Interviewer: The target is HipA N-terminal subdomain 1 domain-containing protein: MKNIFRTADVYVYNNFAGKLSETDEGYSFSYDKTYIKASNHPVSLTLPIREEPYKSKTLFSFFDGLIPEGWLLDIVSRNWKIDPKDRFALLLVACKDPIGNVSIREEKI

The starting nanobody, numbered sequentially, is: QVQLVESGGGLVQAEGSLRLSCLVSGDIPYVISIGWYRQAPGKQREFVARIGFLGEIEYADSVRGRFTISKDNSKKTLYLQMGSLQPEDTAVYYCRLLSSGTYWGQGTQVTVSS

This is the structural model for those sequences.
Amino acid sequence: MKNIFRTADVYVYNNFAGKLSETDEGYSFSYDKTYIKASNHPVSLTLPIREEPYKSKTLFSFFDGLIPEGWLLDIVSRNWKIDPKDRFALLLVACKDPIGNVSIREEKI
Amino acid sequence: QVQLVESGGGLVQAEGSLRLSCLVSGDIPYVISIGWYRQAPGKQREFVARIGFLGEIEYADSVRGRFTISKDNSKKTLYLQMGSLQPEDTAVYYCRLLSSGTYWGQGTQVTVSS
């Protein structure tokens, strides 16, 4: 019994890999079933492929580490009104272009 | 408190046009995106169009070229201009704001008759 507040789609080399959700219990990451079947690589060594969701009280360190530090300074200096403590929002606005081979896109459903 | 109120729905003939409006009110700290979704009877809610943080616009393939999303920041209003309407466009249309949370309007019914 959890509420989902926001969800992002996670891509690896433009292949849909799974969904990252913000919930009232923290965060959840689930691999897409098609991505699992295709024997793709995991998004991170800390998030091996499996069917069961991953759960964490804080944003998974892999995803938090995607946020460029220079982008955070640009937000503050350009007076873009995004709370720098809202790491989920920073992912959605800063990581649409791939960081390495991973990109974060706003959910369509 | 963030509130989204849709208007402009109604009954229209196929190939007709309709413009939806979404009035945004309340204290909004920032806009990650704002857009339109729709839900036809017996179907899941689906993405229609949105305007992102940097003003980038995205459309679902089924509406590209027929629908135009726009906004007027001075009126705090989001618009969806719908042209070349077909019966399969019949649905309840919802305004959605992504901010520090996800917010939905009540929806407005669009019915396209043959």
């Amino acid at each position: 019994m959890k509420n989902i507040f926001r969800t992002a789609d996670v891509y690896v080399y433009n292949n849909f890999a799974g969904k990252l959700s913000e919930t009232d219990e923290g965060y959840s990451f689930s691999y897409d079933k098609t991505y699992i079947k295709a024997s793709n690589h995991p998004v991170s060594l800390t998030l091996p492929i499996r069917e069961e969701p991953y759960k964490s009280k804080t944003l998974f360190s892999f995803f938090d580490g995607l946020i460029p530090e220079g982008w955070l300074l640009d937000i503050v200096s350009r007076n873009w009104k995004i709370d720098p403590k809202d790491r989920f929002a920073l992912l959605l606005v800063a990581c649409k272009d791939p960081i390495g081979n991973v990109s974060i896109r706003e959910e369509k459903i | 408190q963030v509130q989204l109120v849709e208007s402009g729905g109604g009954l229209v003939q196929a190939e007709g046009s309709l413009r939806l409006s979404c009035l945004v009110s309340g204290d909004i700290p920032y806009v990650i995106s704002i857009g339109w979704y729709r839900q036809a009877p017996g179907k899941q809610r689906e993405f229609v169009a949105r305007i992102g943080f940097l003003g980038e616009i995205e459309y679902a393939d089924s509406v590209r070229g027929r629908f135009t999303i726009s906004k007027d920041n001075s009126k705090k209003t989001l618009y969806l201009q719908m042209g070349s309407l077909q019966p399969e466009d019949t649905a309840v249309y919802y305004c959605r704001l992504l901010s520090s949370g996800t917010y939905w309007g009540q929806g407005t019914q669009v019915t396209v008759s043959s």

Designer: All structures and binding effects here are computed predictions, not measurements.

Interviewer: Rate Arg50Gly + Gly52Glu + Leu98Phe: helps, hurts, or neutral?

Designer: It's predicted to hurt badly, leaving no reliable pose. In the parent, Arg50 in CDR2 forms a salt bridge with target Glu106 and hydrogen bonds to the backbone there and at Glu107. Glycine can do neither job. Gly52 only grazes target Lys96, while Leu98 in CDR3 rests against target Arg6 and Glu106. Losing the arginine is a plausible cause, though it isn't isolated.

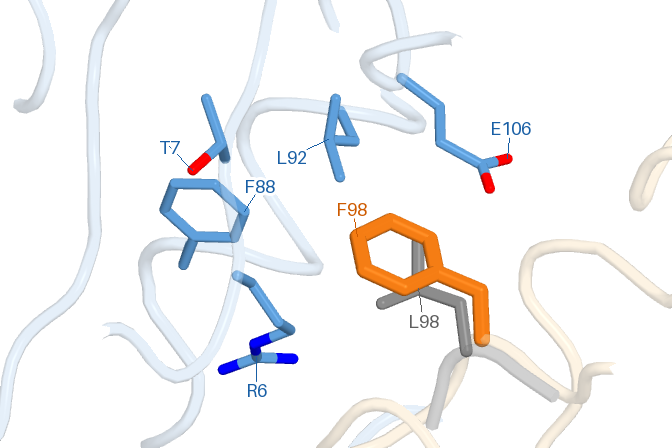
Leu98Phe near target Arg6, Leu92 and Glu106, with the old side chain gray, the new one orange and target residues blue. Only one of the repeated predictions is pictured each time, with dashes for its possible hydrogen bonds; the discussion ignores those that don't recur across predictions.

Interviewer: How does Ile32Val + Leu98Lys change binding?

Designer: It erodes predicted binding severely, with no dependable placement. Ile32 in CDR1 sits against the target's helical Ala89 and Leu92. Valine has less reach, and lysine at 98 would bring positive charge near target Arg6. Either could matter.

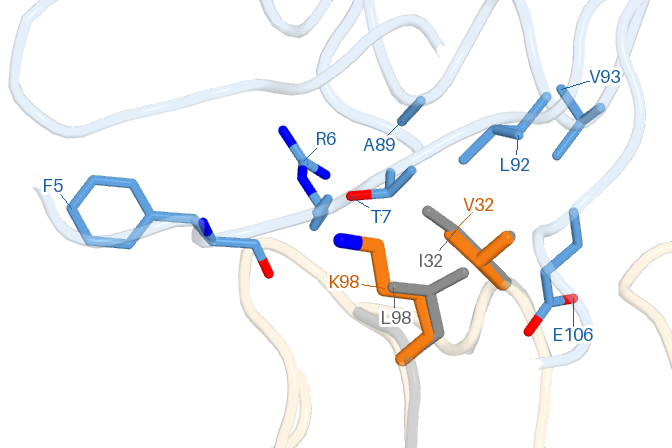
Ile32Val + Leu98Lys laid onto the parent's pose, near target Arg6, Ala89, Leu92 and Glu106.

Interviewer: Tell me what Arg50Pro + Gly52Leu + Leu98Pro does to affinity.

Designer: It lowers predicted affinity sharply, and the pose is uncertain. Arg50's bonds to the target are forfeited, position 52 gains bulk, and both prolines remove a backbone hydrogen bond donor, which may distort the nanobody itself.

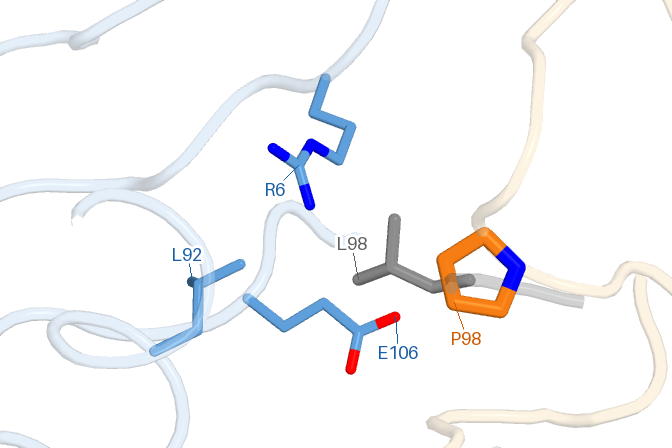
Leu98Pro laid onto the parent's pose, near target Arg6, Leu92 and Glu106.

Interviewer: Should Glu58Thr + Thr102Ser be considered a gain-of-binding mutant?

Designer: No, it's predicted to lose binding. Glu58 in CDR2 lies against target Lys108 and pairs with its charge, whereas the shorter, neutral threonine finds no lasting contact. In CDR3, Thr102 hydrogen bonds to the backbone of target Phe5, which serine merely brushes. Both ends of the target chain seem less securely held.

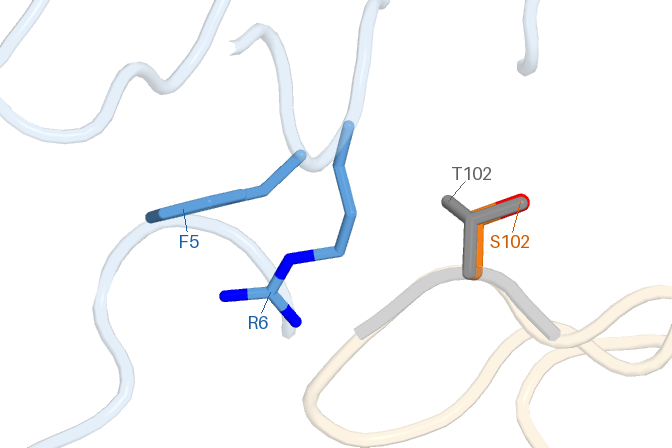
Thr102Ser beside target Phe5 and Arg6.

Interviewer: Say we engineer in Phe53Ile + Gly101Leu. Gain, loss, or no real change?

Designer: A predicted loss. Isoleucine at 53 in CDR2 meets the same hydrophobic target residues as phenylalanine: Trp80, Ile82 and Val93. In CDR3, Gly101 skims target Phe5 and Arg6, and leucine skims only Arg6. Such similar contacts don't explain the drop.

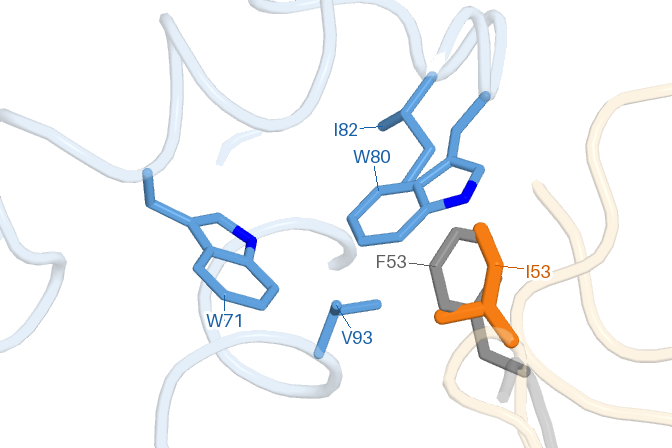
Phe53Ile among target Trp71, Trp80, Ile82 and Val93.

Interviewer: Does Tyr30Trp + Glu56Asp + Ser99His help, hurt, or do neither?

Designer: It hurts the prediction greatly, and no convincing complex emerges. Tyr30 in CDR1 leans on target Lys81 and Ile82 and hydrogen bonds to Asp86, but tryptophan is larger and has no hydroxyl. Aspartate shortens the reach of Glu56, which pairs with target Lys96. Ser99 bonds to target Arg6 through its backbone, an arrangement histidine might crowd.

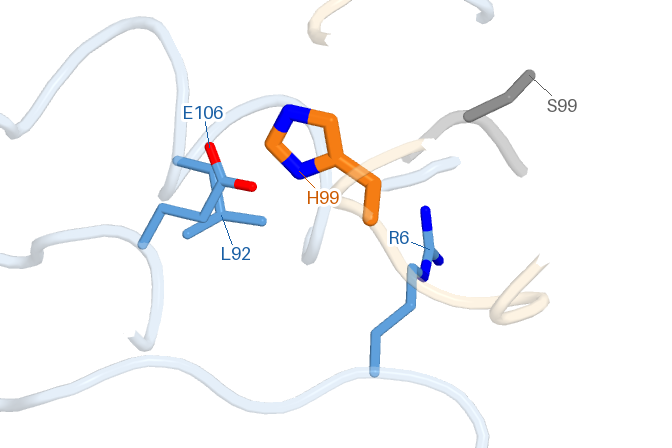
Ser99His laid onto the parent's pose, near target Arg6, Leu92 and Glu106.

Interviewer: Explain briefly how Arg50Ser + Leu98Phe changes binding.

Designer: It erodes modelled binding. Serine loses Arg50's hold on target Glu106 and Glu107. The binder's Tyr37 and Thr102 also lose their hydrogen bonds to the backbone of target Glu107 and Phe5. Phe98 keeps leucine's partners and adds target Leu92, while binder Glu56 and Glu58 gain contacts with target Lys96. Those gains apparently don't compensate, which points tentatively to the missing arginine.

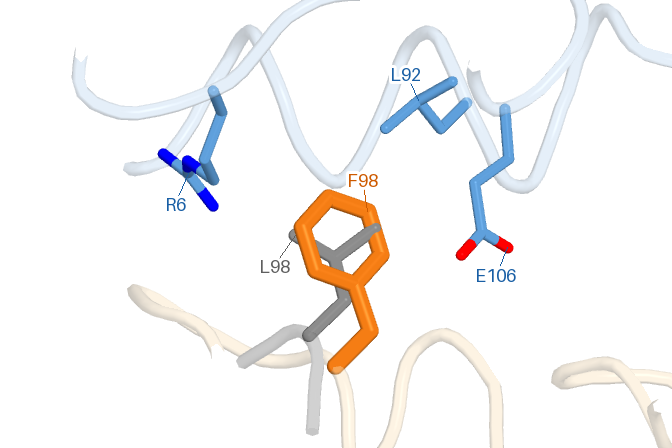
Leu98Phe beside target Arg6, Leu92 and Glu106.

Interviewer: What does Gly52Ser + Glu56Ser + Leu98Ala do to affinity?

Designer: It lowers expected affinity steeply, without a trustworthy pose. Serine at 56 can't form the salt bridge to target Lys96, and alanine offers little of Leu98's surface to target Arg6 and Glu106. The small addition at 52 can't be judged separately.

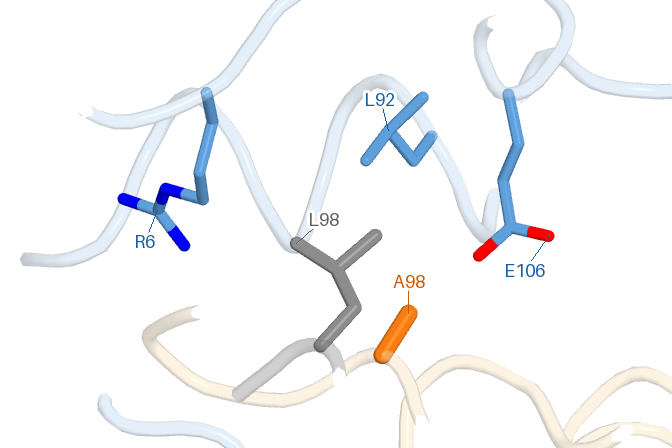
Leu98Ala beside target Arg6, Leu92 and Glu106.

Interviewer: Would you call Tyr30Trp + Phe53Asp + Leu98Asn a gain-of-binding mutant?

Designer: No, it's computed to lose heavily, and its placement is unresolved. Tyr30's hydroxyl goes, aspartate brings a charge to the hydrophobic patch around target Trp80, and asparagine replaces Leu98's nonpolar surface. Burying a charge without a partner is generally costly, but all three could contribute.

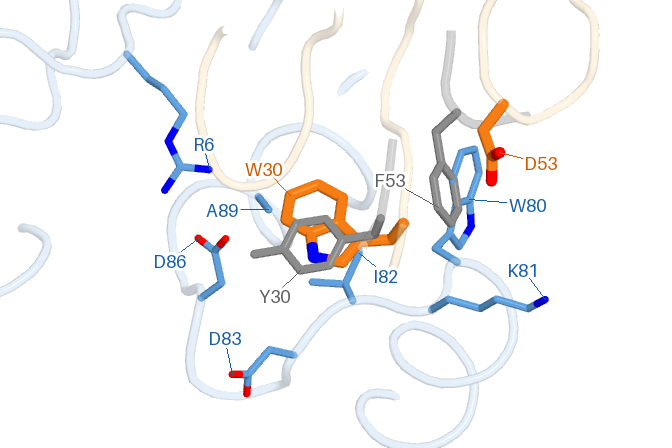
Tyr30Trp + Phe53Asp near target Trp80, Lys81, Ile82 and Asp86.

Interviewer: Suppose we introduce Arg50Pro + Gly101Pro. Gain, loss, or no real change?

Designer: A large predicted loss, with no settled pose. Arg50's links to target Glu106 and Glu107 are again sacrificed. Gly101 has little contact to lose, but proline could constrain CDR3 beside target Phe5 and Arg6.

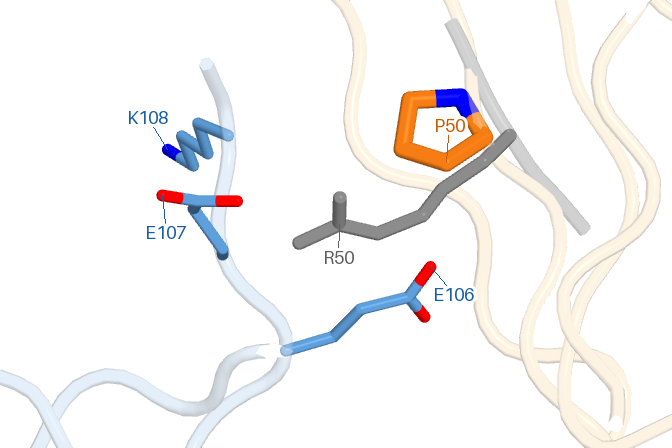
Arg50Pro laid onto the parent's pose, near target Glu106, Glu107 and Lys108.

Interviewer: How do you rate Arg50Tyr + Leu54Asn + Leu98Tyr?

Designer: It's predicted to hurt considerably, and no pose is credible. Tyrosine can donate a hydrogen bond but can't replace Arg50's charge opposite target Glu106. Asparagine makes Leu54's contact with target Trp80 polar, and tyrosine at 98 needs more room beside target Arg6.

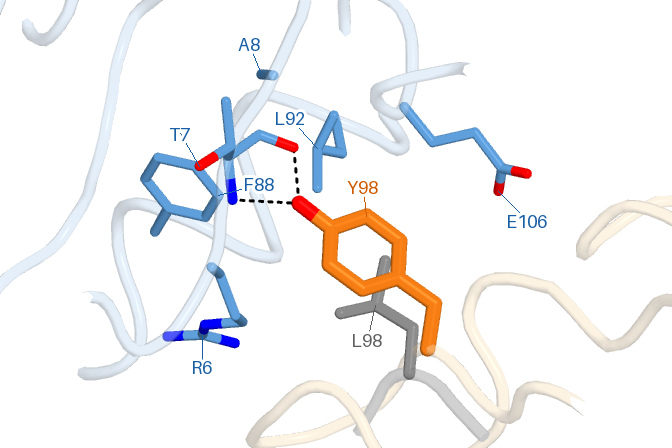
Leu98Tyr near target Arg6, Phe88, Leu92 and Glu106.

Interviewer: How does Leu54Phe + Gly101Leu change binding?

Designer: It boosts predicted binding, so this becomes the parent. Leu54 in CDR2 touches only target Trp80, while phenylalanine also reaches Trp71 and Val93, a patch that should suit an aromatic ring. Leu101 now settles against target Phe5. Elsewhere, binder Tyr30 gains packing against target Asp83 and Asp86, and framework Phe47 forms a backbone hydrogen bond with target Lys108. Gly101Leu also appeared in a mutant that fell behind, so Phe54 is the likelier contributor, though unproven.

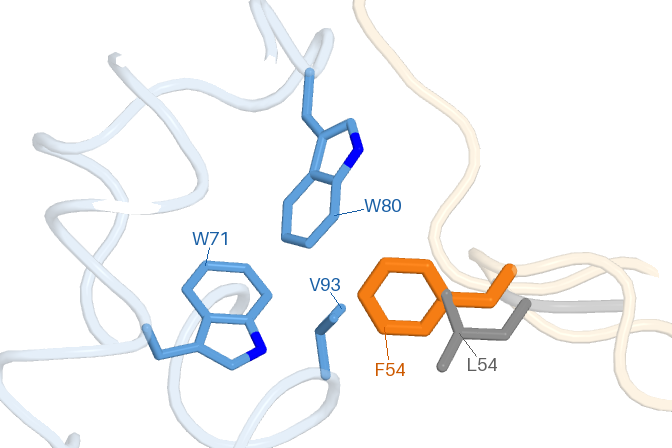
Leu54Phe beside target Trp71, Trp80 and Val93.

Interviewer: Tell me what Ile34Gln + Phe53Asn + Thr102Val does to affinity.

Designer: It raises predicted affinity, and all three are carried forward. Valine trades Thr102's hydrogen bonds with target Phe5 for a backbone bond to Ile4 and packing against Ile4 and Arg6, perhaps a better fit along that segment. Asn53 keeps target Trp80 but gives up Ile82 and Val93, so the ring at 53 seems dispensable here. Neither residue at 34 holds a contact.

Binder Tyr30 shifts its packing from target Asp83 and Asp86 to Ala89 and gains a hydrogen bond to Arg6. Framework Tyr37 moves from target Lys108 to Ile109. No single substitution can take the credit.

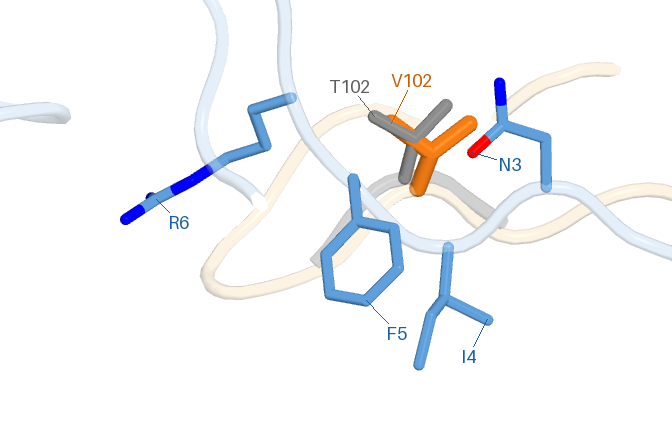
Thr102Val beside target Asn3, Ile4, Phe5 and Arg6.

Interviewer: Should Ile32Thr + Ser33Tyr count as a gain-of-binding mutant?

Designer: No, predicted binding falls far below the parent's, and the pose is in doubt. Ile32 now nestles against target Ala89 and Val93, where threonine would be smaller and more polar. Its CDR1 neighbor Ser33 hydrogen bonds to target Glu106, and tyrosine's hydroxyl may overshoot that partner.

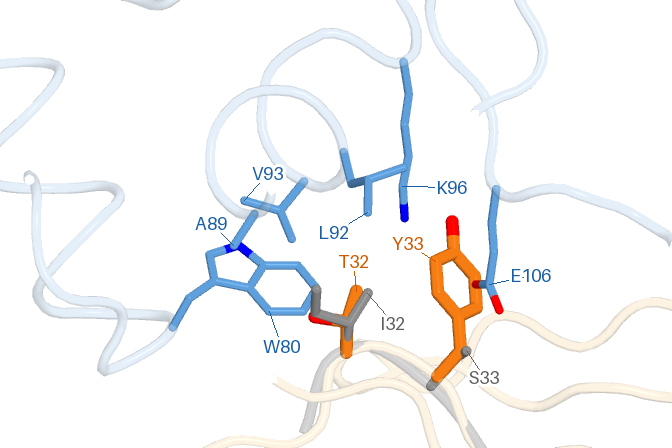
Ile32Thr + Ser33Tyr laid onto the parent's pose, near target Ala89, Val93 and Glu106.

Interviewer: Say we make Ile32Ala + Phe54Tyr + Ser100Gly. Gain, loss, or no real change?

Designer: A major computed loss, with no firm placement. Alanine removes most of Ile32's hydrophobic surface. Phe54, which in this parent contacts just target Trp80, acquires a hydroxyl. Ser100 bonds to target Arg6 through its backbone, which glycine retains but may loosen. Every mutant that shrinks Ile32 has fared poorly, though always with other substitutions.

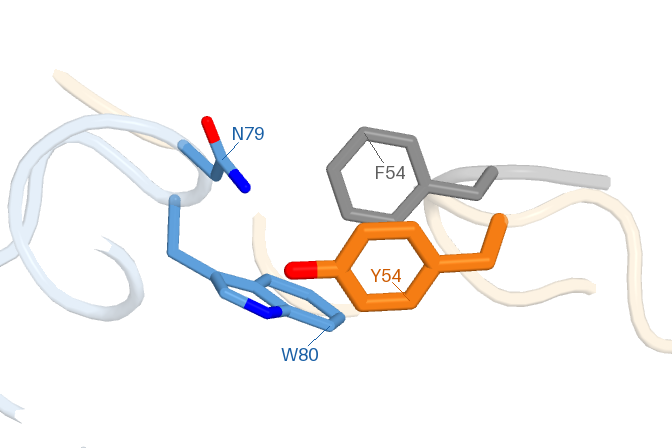
Phe54Tyr laid onto the parent's pose, near target Asn79 and Trp80.

Interviewer: Rate Phe54Leu + Val102Ile: helps, hurts, or neutral?

Designer: It's predicted to hurt badly. Leucine still touches target Trp80. Ile102 lies against target Asn3 and Arg6 but loses valine's packing and backbone bond with Ile4. Binder Tyr30 gives up its Arg6 hydrogen bond and Ala89 contact, regaining packing on Asp86, and binder Glu58 stops packing against target Lys108. The larger residue at 102 may displace the target's N-terminal segment, but losing the ring at 54 could matter too.

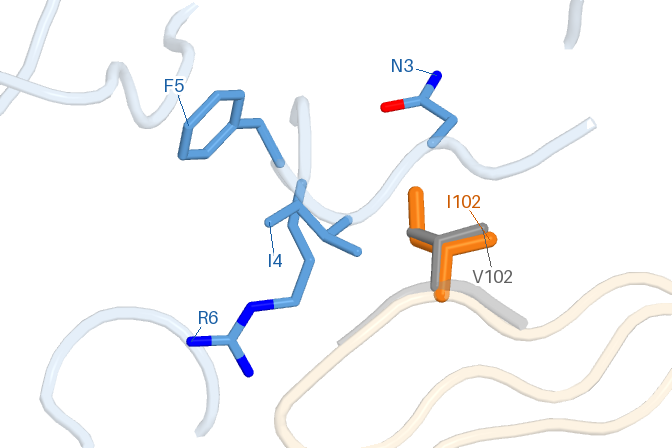
Val102Ile beside target Asn3, Ile4, Phe5 and Arg6.

Interviewer: Explain how Tyr59Asp + Arg96Tyr changes binding.

Designer: It boosts modelled binding, and both are kept. Tyr59 in CDR2 has no persistent contact, and aspartate only brushes target Lys108, though their charges are complementary. In CDR3, Arg96's salt bridge to target Glu106 becomes a tyrosine hydrogen bond, while binder Tyr37 loses target Ile109. The contacts don't clearly explain the gain. Possibly Arg50 already balances Glu106, so a neutral donor suffices beside it.

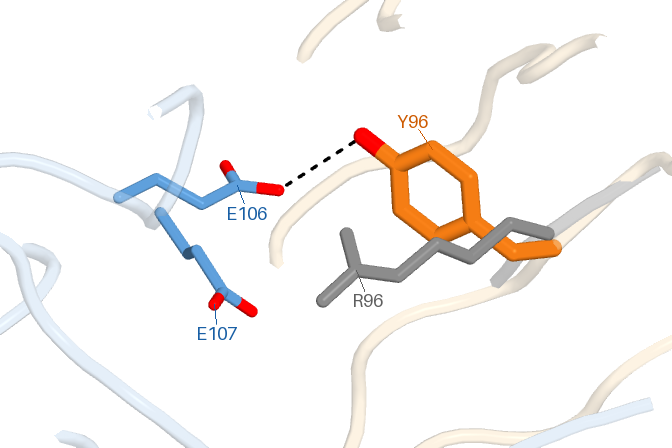
Arg96Tyr beside target Glu106 and Glu107.

Interviewer: Which design comes out best overall?

Designer: That mutant, with a confidently modelled interface and far better predicted binding than the start. It carries Ile34Gln + Phe53Asn + Leu54Phe + Tyr59Asp + Arg96Tyr + Gly101Leu + Thr102Val: QVQLVESGGGLVQAEGSLRLSCLVSGDIPYVISQGWYRQAPGKQREFVARIGNFGEIEDADSVRGRFTISKDNSKKTLYLQMGSLQPEDTAVYYCYLLSSLVYWGQGTQVTVSS

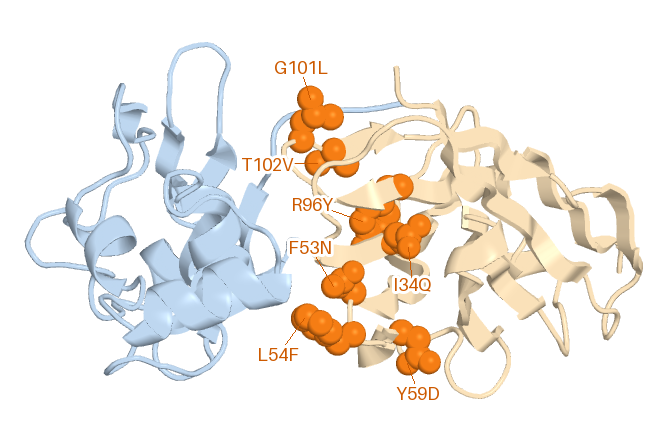
The final complex, with the target pale blue, the binder pale orange and side chains that differ from the start as orange spheres.

Interviewer: What does this target want from a binder?

Designer: The predictions favor surrounding target Glu106 with a positive Arg50, hydrogen bonds from Ser33 and Tyr96, and nonpolar packing from Leu98. Alongside, binder Arg50 and Tyr37 bond to the backbone of target Glu107, and Phe47 and an acidic Glu58 hold target Lys108.

On the target's helices, they favor hydrophobic side chains: Ile32 against Ala89, Leu92 and Val93, and Phe54 against Trp80. Binder Tyr30 supplies both a ring and a hydroxyl, linking target Arg6 and Asp86. At the target's N-terminus, they favor backbone bonds from binder Ser99, Ser100 and a compact Val102, with framework Tyr94 and Trp104 against target Lys2.

They disfavor replacing Arg50, shrinking Ile32, enlarging Tyr30 or Ser33, adding prolines, or making position 98 small or polar. Since every mutant combines substitutions, these preferences remain inferences.